Designing a nanobody against a PD-(D/E)XK endonuclease

A tyrosine sits among hydrophobic side chains on the target's strands, with a run of aspartates nearby. The target is a group I intron-associated PD-(D/E)XK endonuclease from Staphylococcaceae. Nothing here is measured: structures and outcomes alike are computed predictions.

Target sequence: MAHESTLTGGVSEHLATAMLLSNGFSVFHAAVPEVYDLIVVGKDDDGDNVVFTVQVKTVKIRSDREGQVVIKGANSNGVPYSRKDVDYIFGVHLDSNTGYLIPNNEQSEYWAMDFETARTKWTEYSL

Starting nanobody: QVQLVETGGGLVQAGGSLRLSCAASGRTISDFRLAWFRQAPGTEREFVALIKVRGRTHYADSVKGRFVISRDNDKNMAYLQMNSLKSEDTAIYYCGAADRLLRGYYDSPERYEYWGQGTQVTVSS

Predicted structure:
Amino acid sequence: MAHESTLTGGVSEHLATAMLLSNGFSVFHAAVPEVYDLIVVGKDDDGDNVVFTVQVKTVKIRSDREGQVVIKGANSNGVPYSRKDVDYIFGVHLDSNTGYLIPNNEQSEYWAMDFETARTKWTEYSL
Amino acid sequence: QVQLVETGGGLVQAGGSLRLSCAASGRTISDFRLAWFRQAPGTEREFVALIKVRGRTHYADSVKGRFVISRDNDKNMAYLQMNSLKSEDTAIYYCGAADRLLRGYYDSPERYEYWGQGTQVTVSS
């Protein structure tokens, strides 16, 4: 039986996949373990082909930080993902089935004051 | 990770021209949308012009036909050619960069992750 945190991460990955698929991207999962969770293929706003790697994270709401919307940009050792491996972080908020696509700036975390700010700051996806 | 530096500002007579430059370092600009915003005292930062990854452009109504945005990915530069300048064009001009996959209102400063320090343009009548 999988650890609870592993099940939660799996739910976030599948929701991210569904959100990206429903928005016209093709989504591929690695056949072996990789630093990124997904390879995503589609088009940008200009209609140009793009291929990018995505690390999926579960959004945390920090009550100790006045309800800030926080997405980690680092692995379990606290090391920020390198742009060589991960092009974007995709944060999934499980309670609302909402996702945020965030360019990887090699930061340990990404945050917004609230959800209204988050949808202005990052690209929001939903089911 | 990206640093932007604007140059080319200065004092100019109404009807004159200036060319602003935005030099990027740290990363190539080839995957960024590039924009110019401006801010006059007592106002919010106002959208001026955008150039997308493939060179498609958008302009604020107030500058259409007078300003031309361009980019040179090989030199890691963006430019704003400003012609037929008016006193209302007086402002600090800022270069901004946003990732090609960020969506939403491109005329919102919130969509741009990287900003230069700004360069002053003053148009005297």
């Amino acid at each position: 039986m999988a650890h609870e945190s592993t099940l939660t991460g799996g739910v976030s990955e599948h929701l991210a996949t569904a959100m990206l698929l429903s928005n016209g991207f093709s989504v591929f999962h690695a056949a072996v373990p990789e630093v990124y969770d997904l390879i995503v293929v589609g088009k940008d706003d200009d209609g140009d082909n793009v291929v990018f790697t995505v690390q999926v994270k579960t959004v945390k709401i920090r009550s100790d930080r006045e309800g800030q919307v926080v997405i980690k940009g680092a692995n379990s050792n606290g090391v920020p993902y390198s742009r060589k491996d991960v092009d974007y972080i995709f944060g999934v908020h499980l309670d609302s089935n909402t996702g945020y696509l965030i360019p990887n700036n090699e930061q340990s975390e990404y945050w917004a004051m609230d959800f209204e700010t988050a949808r202005t700051k990052w690209t929001e996806y939903s089911l | 990770q990206v640093q932007l530096v604007e140059t080319g500002g200065g004092l100019v007579q109404a009807g004159g021209s200036l060319r602003l430059s935005c030099a990027a370092s740290g990363r190539t600009i080839s995957d960024f949308r590039l924009a110019w915003f401006r801010q006059a005292p007592g106002t919010e930062r106002e959208f001026v012009a955008l150039i997308k990854v493939r060179g498609r452009t958008h302009y604020a109504d107030s500058v259409k036909g007078r300003f031309v945005i361009s980019r040179d990915n090989d030199k890691n530069m963006a430019y704003l050619q400003m012609n037929s300048l008016k006193s209302e064009d007086t402002a600090i001009y800022y270069c901004g960069a946003a990732d090609r996959l960020l969506r939403g209102y491109y005329d919102s400063p919130e969509r741009y992750e990287y900003w230069g320090q700004g360069t002053q343009v003053t148009v005297s009548s």

The nanobody's CDR3 loop meets that tyrosine, target Y88, while basic residues from all three CDRs reach the aspartates. Each step mutates the binder and compares the result with the current lead, initially the starting nanobody.

1. Binder K52 and R54 form salt bridges with target D46 and D48, and binder R103 touches target F25 and T123. Does K52T+R54K+R103G retain less affinity than the current lead? Yes, it is predicted to retain less. No reliable pose emerges, but removing two positive charges near an acidic loop may contribute.

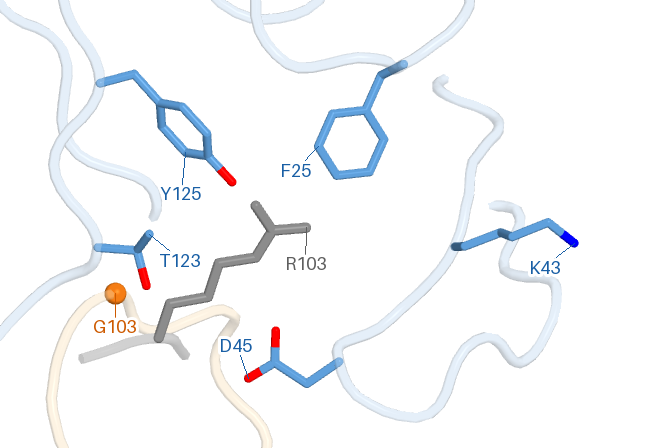
R103G overlaid on the lead's pose, with the old side chain gray, the new residue orange, and target residues including F25 and T123 blue. The close-ups each come from a single predicted structure, whose polar contacts are dashed; the discussion ignores those that don't recur across predictions.

2. Binder L101 nestles against target D44, F52, Y88 and the target's own L101, while binder E110 grazes target T120 and K121. Is binding gained or reduced with L101F+E110L? Reduced, in the prediction. The variant's placement is uncertain, so contacts cannot explain why.

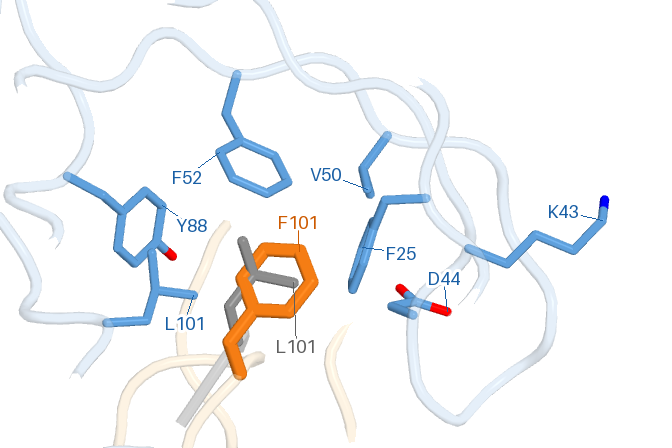
L101F among target F52, Y88 and L101.

3. Binder R100 pairs with target D44 and D48, and binder L102 rests on target P103. If R100K+L102W were made, would it lose grip? Yes, its grip is expected to loosen. No dependable pose results; lysine may span two aspartates less well than arginine, or tryptophan may be too bulky.

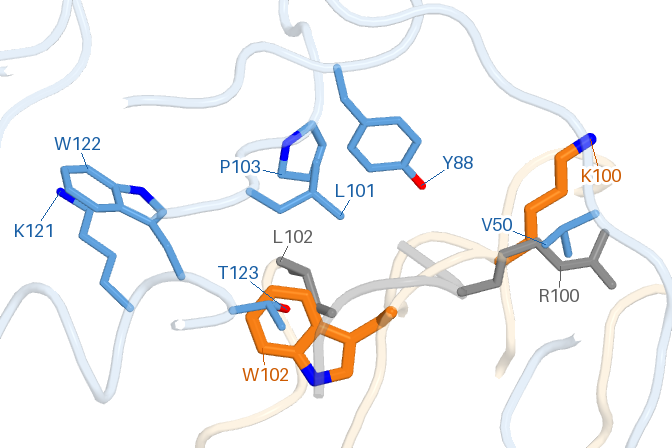
R100K+L102W with target V50, P103 and W122.

4. Binder E113 and Y114 hydrogen-bond to target N105, and binder L101 occupies the hydrophobic patch. How does L101F+E113A+Y114W affect recognition of the target? Predicted recognition suffers. The new contacts are unclear, though replacing both of those hydrogen-bonding side chains could be costly.

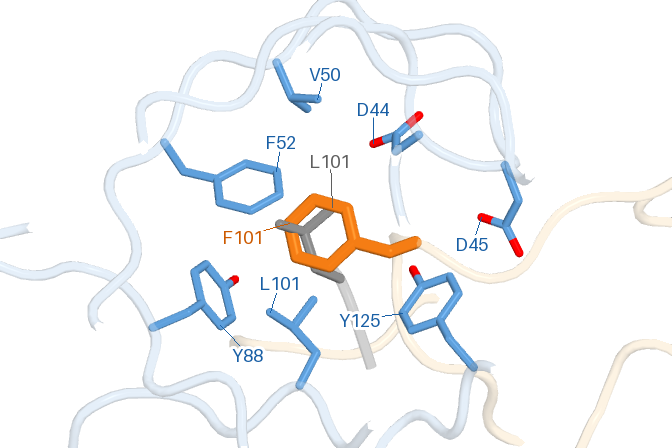
L101F near target V50, F52 and Y88.

5. L101F+Y114T changes the leucine against target F52 and the tyrosine bonded to target N105. Would it be preferred for engaging the target? No, the current lead is predicted to bind better. Threonine may fall short of the asparagine, but there is no trustworthy pose to check.

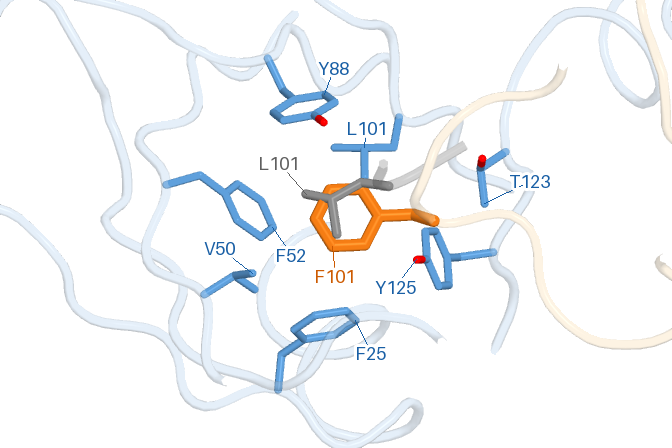
L101F with target F25, F52 and Y88.

6. Binder R27 lies against the like-charged target R83, while binder R100 bridges target D44 and D48. Could R27G+R100M weaken the interaction? Yes, the prediction is that it does. With the geometry unresolved, one guess is that losing the salt bridges outweighs any relief from repulsion.

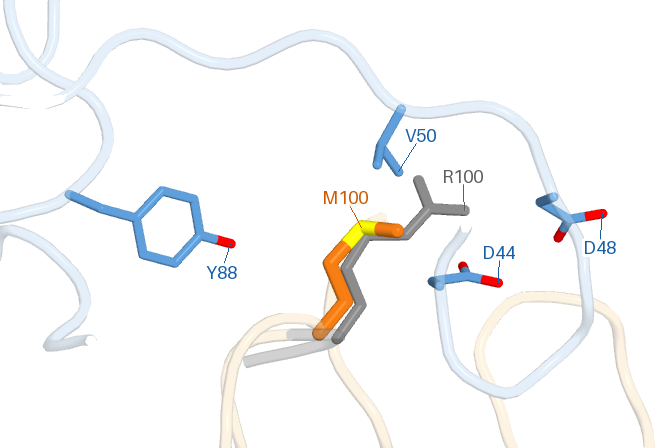
R100M overlaid on the lead's pose, beside target D44 and D48.

7. R27W+L101V+E110Y alters the residues facing target R83, the hydrophobic patch and target T120, respectively. Does this variant retain less affinity than the current lead? Yes, its computed affinity is lower. It finds no convincing position; perhaps the shorter valine covers the patch poorly, though either other mutation could contribute.

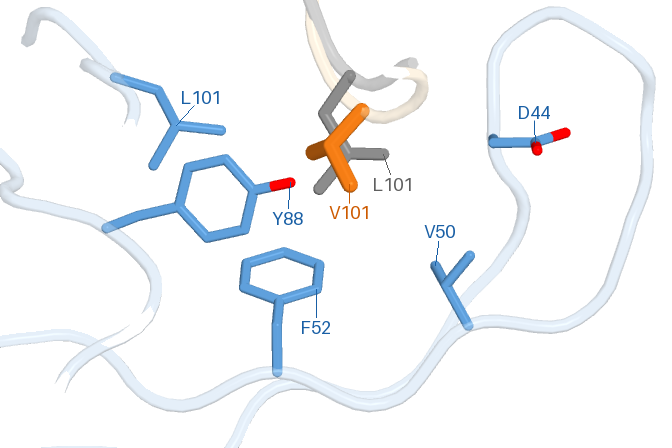
L101V among target V50, F52 and Y88.

8. Binder R100 pairs with target aspartates, binder L102 touches target P103, and binder R111 hydrogen-bonds to the backbone of target T120 and W122. Is binding gained or reduced with R100L+L102Y+R111Y? Modelled binding is reduced. The pose is doubtful, but losing both arginines' polar contacts is a plausible cause.

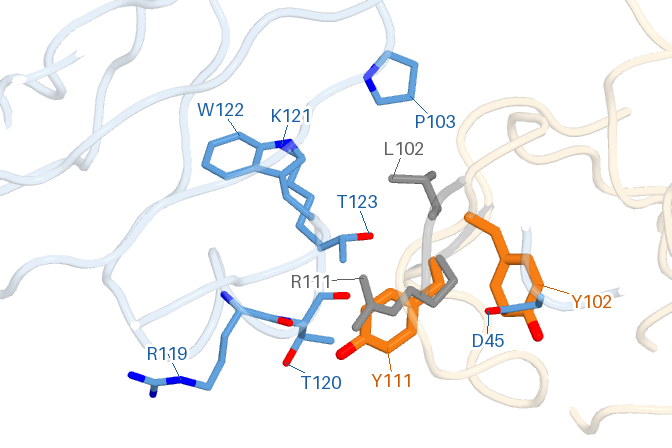
L102Y+R111Y overlaid on the lead's pose, near target P103, T120 and W122.

9. Binder D99 hydrogen-bonds to target Y88, binder L101 lies against that ring, and binder R111 holds the target backbone. Would D99E+L101S+R111K lose grip? Yes, a looser grip is predicted. No clear contacts emerge, although a small, polar serine seems ill suited to a hydrophobic patch.

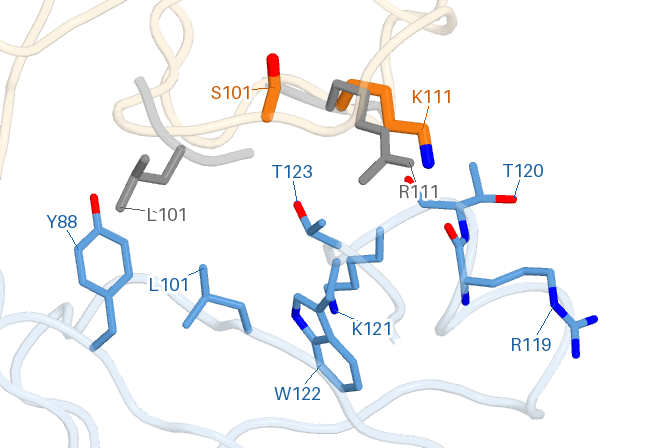
L101S+R111K overlaid on the lead's pose, with target Y88, T120 and W122.

10. Binder R54 pairs with target D48, and binder D99 touches target Y88 and P103. What does R54T+D99F do to recognition? It suffers in the prediction. The arrangement is uncertain, but threonine cannot keep the salt bridge, nor phenylalanine a side-chain hydrogen bond, and either loss might matter.

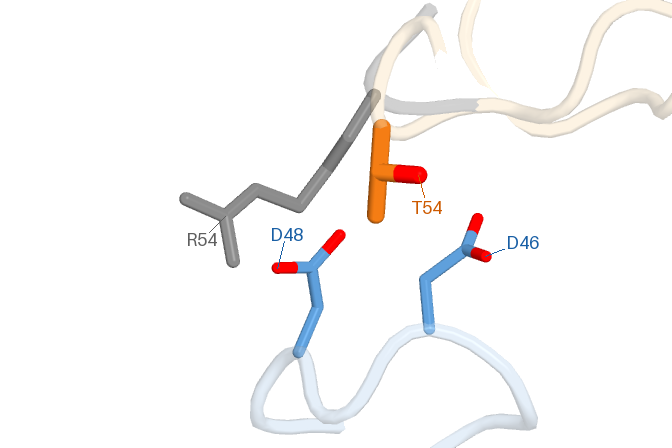
R54T overlaid on the lead's pose, beside target D46 and D48.

11. R100H+L102F+Y114F changes the partners of the target's aspartates, P103 and N105, respectively. Would it be preferred over the current lead? No, the lead is expected to bind better. Lacking a credible pose, we can only suspect histidine's mostly neutral ring, added bulk at binder position 102, or the missing tyrosine hydroxyl.

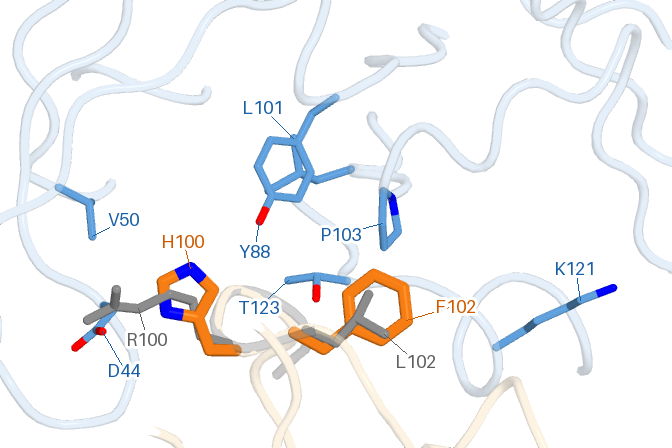
R100H+L102F with target D44, V50 and P103.

12. Binder D99 bonds to target Y88, and binder R103 leans on target F25 and T123. Could D99G+R103K weaken the interaction? Yes, it is predicted to. The placement is unreliable; glycine may both forfeit the hydrogen bond and make CDR3 too flexible.

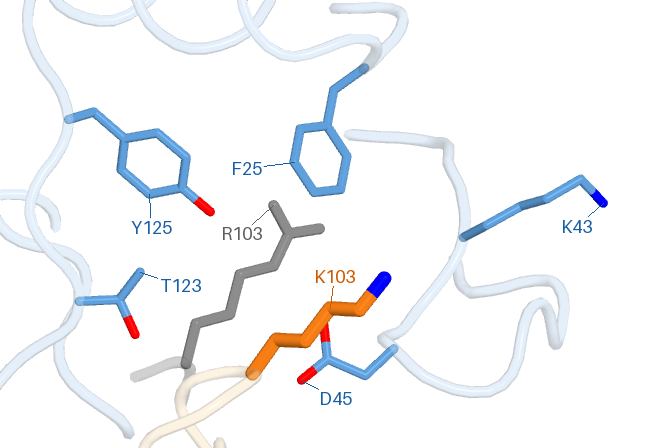
R103K overlaid on the lead's pose, near target F25 and T123.

13. Binder R54 pairs with target D48, binder L102 touches target P103, and binder E110 skims target T120 and K121. Does R54K+L102M+E110L retain less affinity than the current lead? No, it is predicted to hold far more, and it becomes the lead. Binder K54 keeps the salt bridge, M102 reaches target L101, P103 and W122, and binder L110 settles against target T120 and K121. Binder L101 also gains target V50, and binder E113 gains target P103. Flexible methionine and nonpolar leucine probably broaden the hydrophobic contact, though no mutation is tested alone.

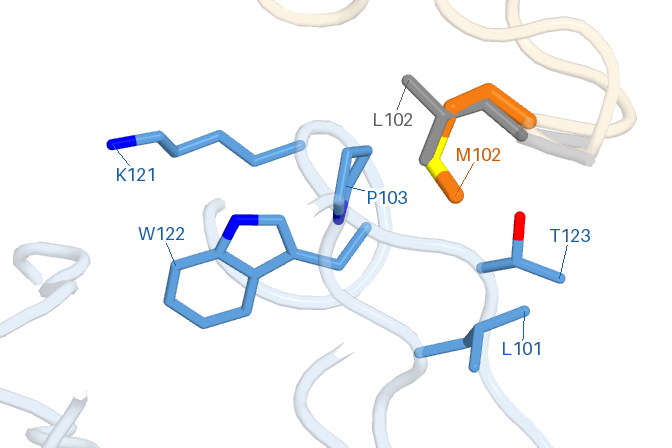
L102M beside target L101, P103 and W122.

14. Binder L34 makes no lasting target contact, while binder E113 now lies on target P103. Is binding gained or reduced with L34M+E113L? Predicted binding is gained, and both mutations join the lead. Binder M34 also lacks a steady contact, and L113 stays on the proline. Binder R111 adds a hydrogen bond to the backbone of target R119, while binder L101 loses its backbone bond to target T123. Leucine plausibly suits the nonpolar proline ring better than glutamate, but M34 could help indirectly.

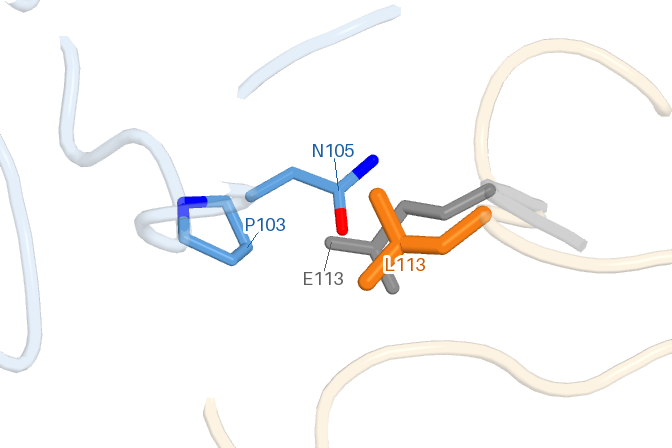
E113L with target P103 and N105.

15. Binder R33 and K52 both form salt bridges with target D45 in this lead, and binder L101 covers the hydrophobic patch. If R33A+K52T+L101F were made, would it lose grip? No, its predicted grip stays about the same, so the current lead is kept. Binder A33 loses contact, T52 hydrogen-bonds to target D46, and binder F101 adds target F25 and a backbone bond to target T123. Binder M102 gains a backbone bond to target D45, while binder R103 loses its bonds to target K43 and T123. Gains and losses may cancel.

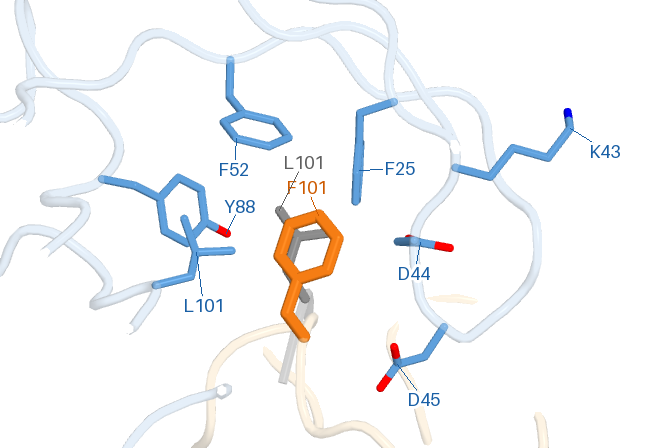
L101F among target F25, F52, Y88 and L101.

The best design comes from step 14 and carries L34M+R54K+L102M+E110L+E113L. It is predicted to bind far better than the starting nanobody, with moderate confidence in its interface.

Final nanobody: QVQLVETGGGLVQAGGSLRLSCAASGRTISDFRMAWFRQAPGTEREFVALIKVKGRTHYADSVKGRFVISRDNDKNMAYLQMNSLKSEDTAIYYCGAADRLMRGYYDSPLRYLYWGQGTQVTVSS

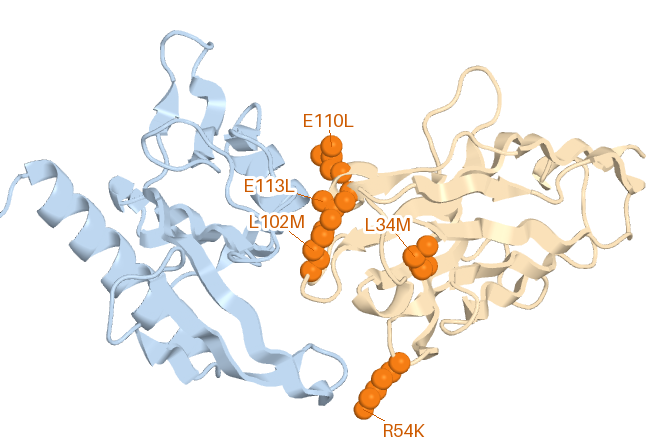
The final complex, with the target pale blue, the binder pale orange and the mutated side chains as orange spheres.

For this target, the predictions favor a hydrophobic CDR3 surface edged with positive charge. That means binder L101 against target F52 and Y88, binder M102 and L113 around target P103, and binder L110 on the helix at target T120 and K121. They also favor keeping binder R100 and a basic residue at 54 for the aspartates, along with binder D99, R111 and Y114 for hydrogen bonds.

The predictions disfavor variants with aromatics at binder position 102, smaller residues at 101, or replacements at 99, 100, 103, 111 or 114. Phenylalanine at 101 appears in three weaker variants and one comparable one, so it shows no advantage over leucine. Because every step combines mutations, these preferences remain inferences.